# A nanobody against a DUF1330 domain-containing protein

The nanobody covers a largely helical surface of its target, a DUF1330 domain-containing protein from Pseudomonadota, where nonpolar side chains lie among positively charged ones. Every structure and binding outcome here comes from computation, not from experiment.

Target sequence: MTAFYIGQHEIDDEAAFADYLKQTRPFIEKHGGRYLTKAGTHEMLEGPRPSRVVVVEFPSKRAIKDWYNDPGYRPLIAKRHAAARSVMIAVEGQ

Starting nanobody: EVQLVESGGGLVQAGGSLRLFCAASGFISSDSIGAWLRQAPGKRREWVALIFPDGDPYYADSVKDRFTISRDNAKNTVSLQMNSLKPEDTAIYFCARESFSRPTLWGQGTQVTVSS

Here is the predicted structure of the unmutated complex.
């Protein structure tokens, strides 16, 4: 059953976060992730606006977990924390 | 509901040391990441350190080589040793536990004040 990773980021360091995104993409793709949304196009219907919204389709919620727990992704988790305040969500598709 | 409680904060002179502790009131998954963050008055919350389940630590550049994060999985605690403290380290320090399948848990914070 397909699943979706949704990232909402409040960026504190734009250059560091851009580098984080660049380095993270191969790990997402390694685990079967496919980016669904165009960066910078989110509009708020209600609530506070995050700097960045990312939506990625994965083959399963387990694939999202495998990406998140990939040892090669660990330094990027630290880089993300240094660059942004994030809400990271995994949800099953229908 | 699991709660995180910080302790070990206080007033210390510049150059001094403090050790912060973060304890959980109940079960926390062994695969959780432990983290410390801080917020100075009028500033945004900033990340300080994180530690993976196997003890692998990462630090913000501003605290690298002065602070040490550690965890005791048997006691379900995360701690932060803070050495060579500077006035700019003055903040409320929050612990957090992050895991894939659960919302991040936050403590209420403990005050650290470093006087010159």
């Amino acid at each position: 059953m397909t699943a979706f990773y949704i990232g909402q980021h409040e960026i504190d360091d734009e250059a560091a976060f851009a580098d984080y995104l660049k380095q993270t993409r191969p790990f997402i793709e390694k685990h079967g992730g496919r980016y669904l949304t165009k960066a910078g196009t989110h509009e708020m219907l209600e609530g506070p606006r995050p700097s960045r919204v990312v939506v990625v389709e994965f083959p399963s919620k387990r694939a999202i977990k495998d990406w998140y727990n990939d040892p090669g992704y660990r330094p990027l988790i630290a880089k993300r924390h240094a660059a942004a305040r994030s809400v990271m969500i995994a949800v099953e598709g229908q | 509901e699991v709660q995180l409680v910080e302790s070990g904060g206080g007033l210390v002179q510049a150059g001094g040391s403090l050790r912060l502790f973060c304890a959980a009131s109940g079960f926390i998954s062994s695969d959780s990441i432990g983290a410390w963050l801080r917020q100075a008055p009028g500033k945004r919350r900033e990340w300080v350190a994180l530690i993976f389940p196997d003890g692998d630590p990462y630090y913000a550049d501003s605290v690298k080589d002065r602070f040490t994060i550690s965890r005791d999985n048997a006691k379900n605690t995360v701690s932060l040793q803070m050495n060579s403290l500077k006035p700019e380290d003055t903040a409320i320090y929050f612990c957090a536990r992050e895991s894939f399948s659960r919302p991040t848990l936050w403590g209420q914070g403990t005050q650290v004040t470093v006087s010159s």

Numbering runs sequentially along each chain, without an antibody numbering scheme. Residues named below with numbers from 61 to 90 are the target's, and all others are the binder's.

At the start, the binder's CDR2 loop gathers around the target's Arg74, Pro75, Ile77 and Ala78. CDR3 reaches His81 and the stretch from Lys61 to Tyr68, while framework Trp47 lies against Ala78, His81 and Ala82. Each round makes substitutions in the parent, the best design so far, and is compared with it.

## CDR1 and the target's Tyr68 and Ile77

What does I33R do? Ile33, in CDR1, rests against the target's Ile77. The variant is predicted to bind about as well as the parent, which stays. Arg33 lies against Tyr68 instead, while Leu50 loses contact with Ala78 and Glu98 loses its hydrogen bond to His81. The gain and losses may cancel.

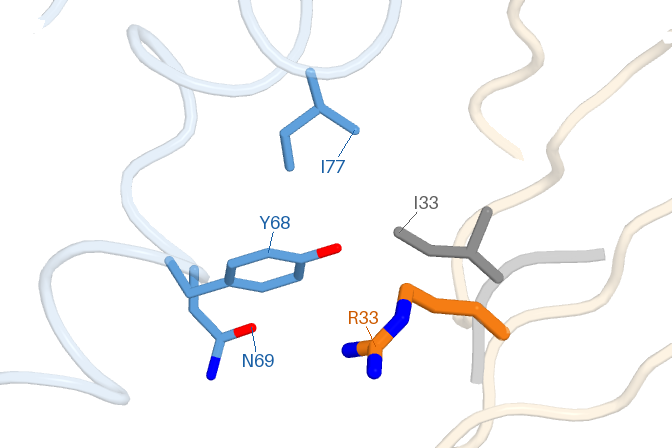
I33R near Tyr68, Asn69 and Ile77, with the old side chain gray, the new one orange and target residues blue. These views use one predicted model apiece and draw its polar contacts as dashes; some don't hold up in repeat predictions, and the text doesn't count them.

What if I33R comes with S99G? Ile33 touches Ile77, and Ser99 in CDR3 has no lasting contact with the target. This pair comes out ahead in the prediction and becomes the parent. Arg33 again meets Tyr68, and Phe100 gains contact with Asn69. Since I33R alone changes little, the difference points to S99G, at least alongside arginine. Glycine makes no contact itself but may let the loop settle more comfortably.

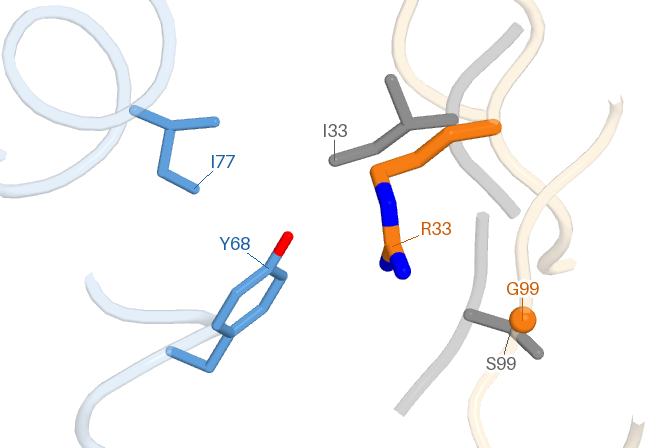
I33R and S99G, with the target's Tyr68 and Ile77.

## CDR2 and the neighbouring loops

How do R33K and Y58Q fare together? Arg33 leans on the target's Tyr68, and Tyr58 in CDR2 covers Arg74, Pro75 and Ala78. The variant is predicted to bind far worse, with no reliable placement on the target. Lysine keeps the charge but lacks arginine's flat tip, and glutamine lacks tyrosine's broad ring. Either loss could matter.

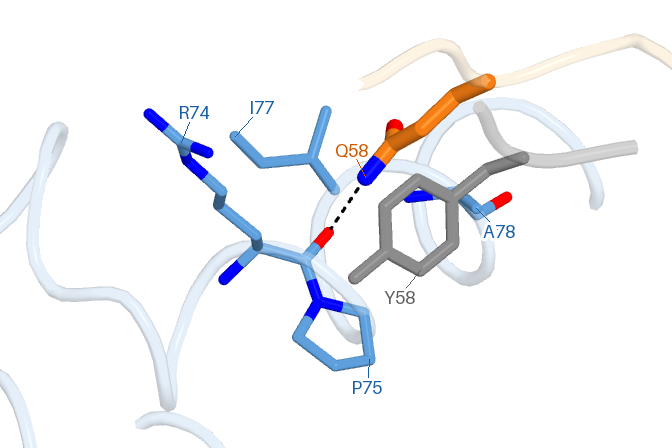
Y58Q, with the target's Arg74, Pro75, Ile77 and Ala78.

Is there room for L50M and F52W in CDR2? Leu50 only grazes the target's Ile77 and His81, while Phe52 sits against Arg74 and Ile77. The pair comes out far behind in the prediction, and its binding position is uncertain. Both residues remain hydrophobic, so shape may be the problem, though the two effects cannot be separated.

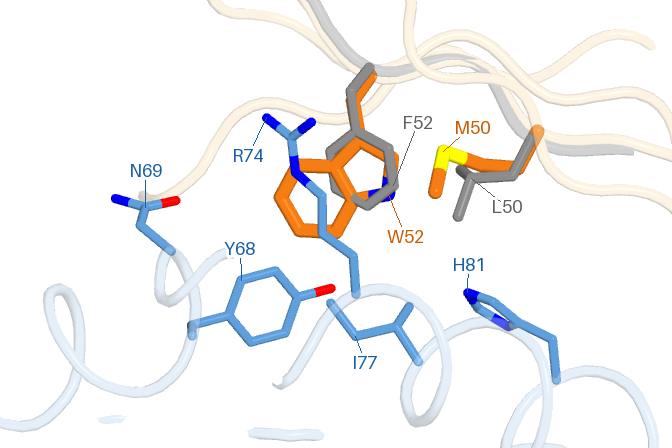
F52W and L50M laid onto the parent's pose, near Tyr68, Asn69, Arg74, Ile77 and His81.

What happens with R33F, D54W and F100Y? Arg33 touches the target's Tyr68, Asp54 forms a salt bridge with Arg74, and Phe100 lies along Lys65, Tyr68 and Asn69. Predicted binding is far worse, and no dependable complex emerges. Tryptophan cannot keep the salt bridge, which is one plausible cause among three simultaneous changes.

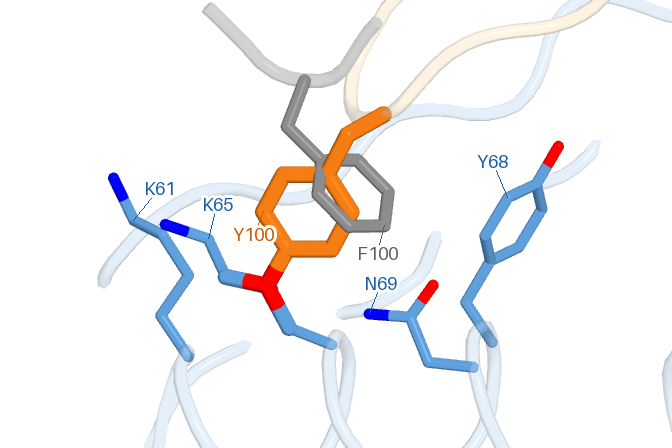
F100Y, with the target's Lys61, Lys65, Tyr68 and Asn69.

What about R33I, D56E and R102T? Arg33 contacts the target's Tyr68, Asp56 pairs with Arg74, and Arg102 in CDR3 has no regular partner on the target. The variant comes out level in the prediction, so the parent is kept. Ile33 still reaches Tyr68, and Glu56 preserves the salt bridge, suggesting that either acid can serve. Thr102 makes no lasting contact. Leu50 settles against His81, and Phe100 trades Asn69 for Lys61 and Ile64.

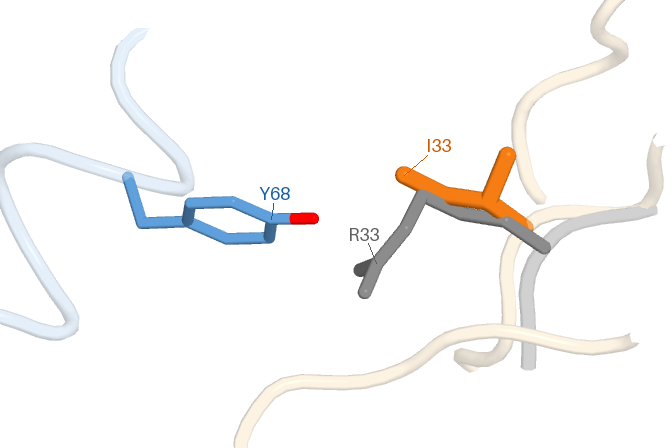
R33I beside the target's Tyr68.

Where do L50R, Y58I and F100Y lead? Leu50 brushes the target's Ile77 and His81, Tyr58 spans Arg74, Pro75 and Ala78, and Phe100 meets Lys65, Tyr68 and Asn69. This design is predicted to bind far worse and cannot be placed with confidence. A positive charge near nonpolar Ile77 may be costly, as may losing the ring at 58, but neither is tested alone here.

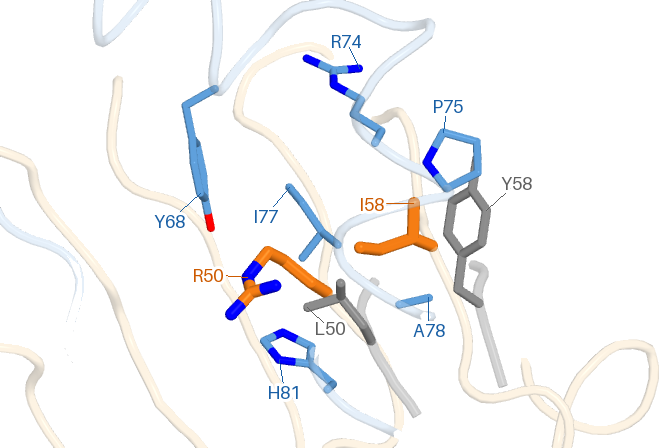
Y58I and L50R, with the target's Tyr68, Arg74, Pro75, Ile77, Ala78 and His81.

What follows from S32T, R33I and Y58A? Ser32 in CDR1 makes no lasting target contact, Arg33 rests on Tyr68, and Tyr58 covers Arg74, Pro75 and Ala78. The combination falls behind in the prediction. Thr32 remains uninvolved, Ile33 touches Tyr68 and Ile77, and Ala58 merely skims Ala78. Leu50 gains His81, while Phe100 gains Ala90 but leaves Tyr68 and Asn69. Because Ile33 is tolerated in an earlier round, the surface uncovered at 58 is the likelier cause.

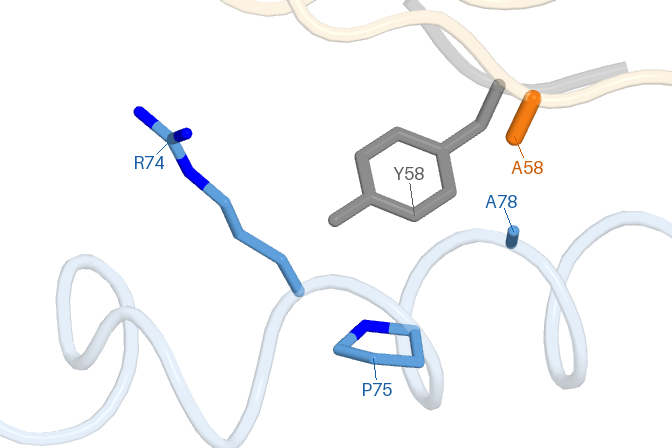
Y58A, with the target's Arg74, Pro75 and Ala78.

How does the design respond to D54N and F100W? Asp54 pairs with the target's Arg74, and Phe100 lies against Lys65, Tyr68 and Asn69. It is predicted to bind far worse, with no trustworthy binding position. Asparagine keeps roughly aspartate's shape but removes the charge that suits arginine. The larger ring at 100 could also contribute.

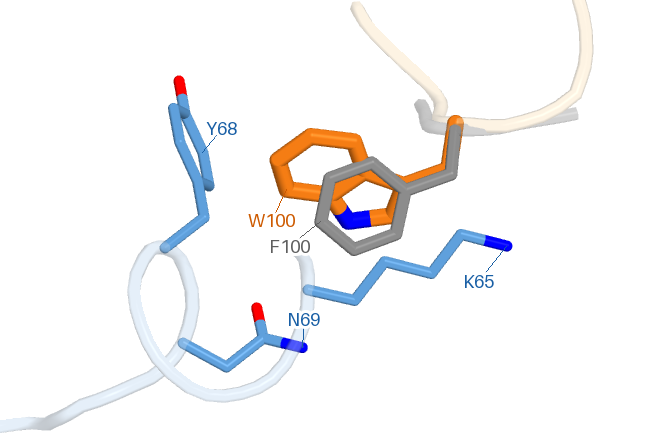
F100W laid onto the parent's pose, beside Lys65, Tyr68 and Asn69.

What does L50Y do alone? Leu50 has only glancing contact with the target's Ile77 and His81. The variant comes out far behind in the prediction and finds no convincing pose. Such light contacts do not explain so large an effect. Leucine may fill a confined space that a rigid ring cannot fit.

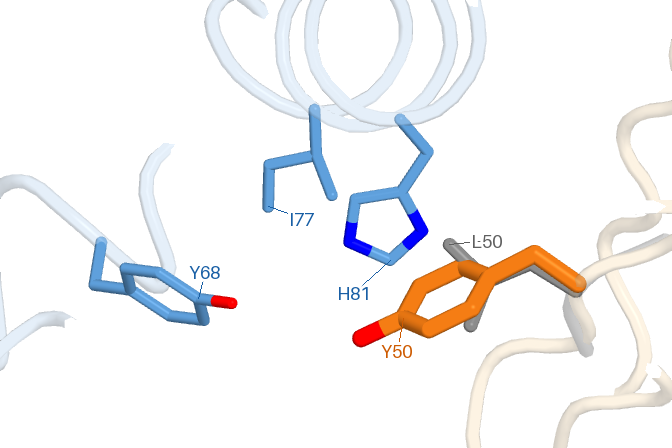
L50Y, with the target's Tyr68, Ile77 and His81.

## CDR3 and the residues around it

Does S101G make a difference? Ser101 in CDR3 has no persistent contact with the target. The variant is predicted to bind far better and becomes the parent, now carrying I33R, S99G and S101G. Gly101 makes no contact either, but neighbouring Phe100 gains Ile64 and Ala90 while leaving Asn69. Glycine permits backbone angles that other residues resist, which probably helps the ring reach this more hydrophobic spot.

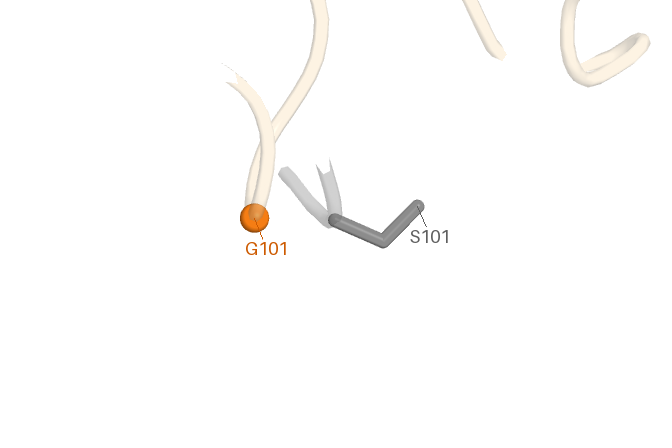
S101G, with no target residue close enough to be drawn.

And L50N, in nearby CDR2? Leu50 lightly touches the target's Ile77, Ala78 and His81. The prediction puts this variant far behind, without a reliable pose. Asparagine is close to leucine in size but polar. Together with the other replacements at 50, this suggests that both leucine's shape and its nonpolar character matter.

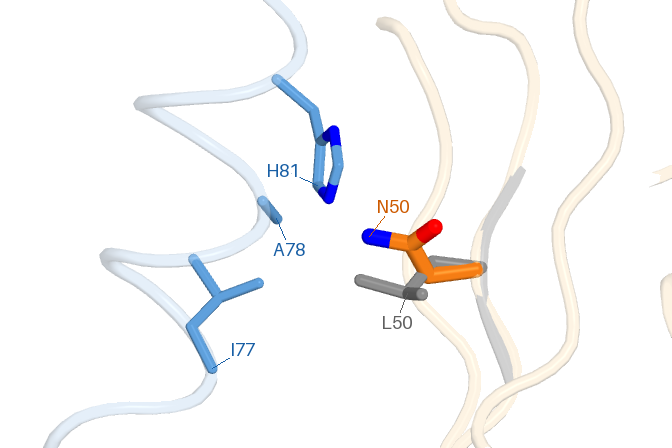
L50N laid onto the parent's pose, near Ile77, Ala78 and His81.

What comes of E98Q with F100W? Glu98 hydrogen-bonds to the target's His81, and Phe100 nestles among Lys61, Ile64, Lys65, Tyr68 and Ala90. Predicted binding is about the same, and the parent stands. Gln98 only brushes His81, while Trp100 keeps the ring's contacts except Tyr68. Tryptophan evidently can fit here, which casts more suspicion on D54N in the earlier pairing, although the parent has since changed.

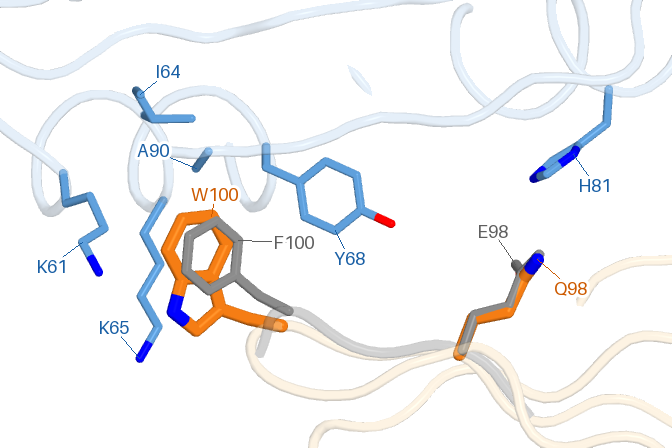
F100W and E98Q, with the target's Lys61, Ile64, Lys65, Tyr68, His81 and Ala90.

How do R33S and Y58E compare with the parent? Arg33 now hydrogen-bonds to the target's Tyr68 and lies against it and Ile77, close to the like-charged Arg80. Tyr58 still covers Arg74, Pro75 and Ala78. The variant is predicted to bind far worse, and its placement is unresolved. Although glutamate might seem to suit Arg74, both substitutions remove surface that can lie against the target, a likely cost.

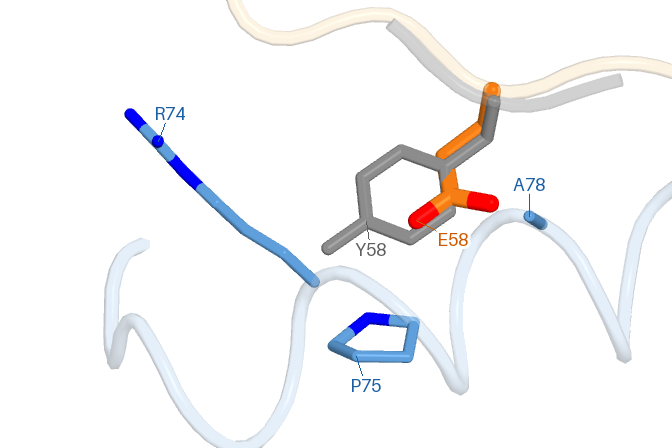
Y58E, with the target's Arg74, Pro75 and Ala78.

What is the effect of R33P, P57A and E98P? Arg33 engages the target's Tyr68 and Ile77, Pro57 in CDR2 has no steady partner, and Glu98 bonds to His81. The trio comes out far behind in the prediction, with no credible complex. Proline cannot make those side-chain hydrogen bonds, and all three changes alter backbone freedom, so the loops may lose their shape.

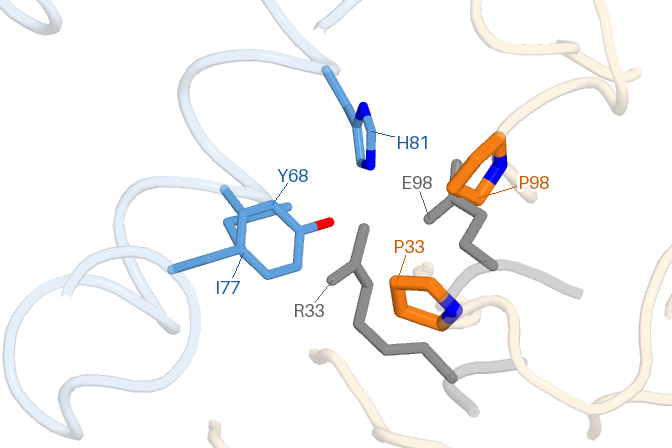
R33P and E98P, with the target's Tyr68, Ile77 and His81.

What happens under F52W, Y58L and F100Q? Phe52 meets the target's Arg74 and Ile77, Tyr58 covers Arg74, Pro75 and Ala78, and Phe100 occupies the site around Ile64 and Ala90. Binding is predicted to be far worse, and the pose is uncertain. Enlarging one ring and removing two others probably spoils the fit, but no single change can be blamed.

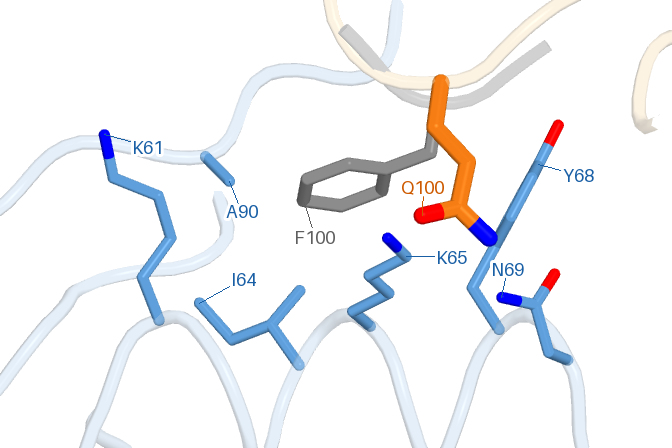
F100Q laid onto the parent's pose, among Lys61, Ile64, Lys65, Tyr68, Asn69 and Ala90.

What do S32T, E98Y and F100Y do together? Ser32 has no lasting target contact, Glu98 bonds to His81, and Phe100 touches Lys61, Ile64, Lys65, Tyr68 and Ala90. The variant is predicted to bind better and becomes the parent. Thr32 stays uninvolved, and Tyr98 keeps a hydrogen bond to His81. Tyr100 hydrogen-bonds to the backbone of Lys61 while retaining the other ring contacts. Arg33 gains hydrogen bonds to Asn69 and the backbone of Tyr68.

These added bonds may explain the gain, though no substitution is isolated. The earlier setbacks involving F100Y may reflect its companion substitutions or the absence of Gly101.

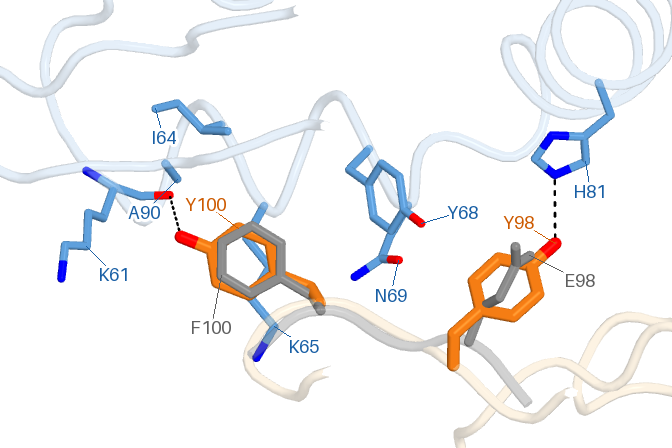
F100Y and E98Y, with the target's Lys61, Ile64, Lys65, Tyr68, Asn69, His81 and Ala90.

## The whole interface

The best design overall carries S32T, I33R, E98Y, S99G, F100Y and S101G. It is predicted to bind far better than the starting nanobody, with a confidently modelled interface.

Final nanobody: EVQLVESGGGLVQAGGSLRLFCAASGFISSDTRGAWLRQAPGKRREWVALIFPDGDPYYADSVKDRFTISRDNAKNTVSLQMNSLKPEDTAIYFCARYGYGRPTLWGQGTQVTVSS

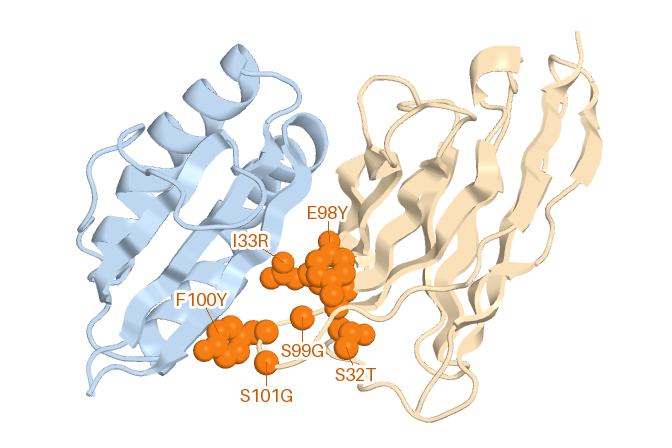
The final complex, with the target pale blue, the binder pale orange and side chains that differ from the start as orange spheres.

Around the target's Arg74, the predictions favor acids at binder positions 54 and 56, with glutamate tolerated at 56. They also favor Phe52 against Ile77 and Tyr58 across Pro75 and Ala78. Trp47 covers Ala78, His81 and Ala82, and Arg44 touches the like-charged Arg85, but neither is varied.

At the target's Ile64 and Ala90, the predictions favor an aromatic ring at position 100, flanked by glycines at 99 and 101. These glycines give the clearest gains without contacting the target. In the best design, Tyr100 also bonds to the backbone of Lys61, Tyr98 supplies a hydrogen bond to His81, and Arg33 bonds to Tyr68 and Asn69, although isoleucine at 33 is tolerated in an earlier design.

The predictions argue most directly against replacing Leu50, light as its contacts are. They also disfavor removing the charge at 54, enlarging Phe52, losing the ring at 58 and putting proline at 33 or 98, though these warnings rest on combined substitutions.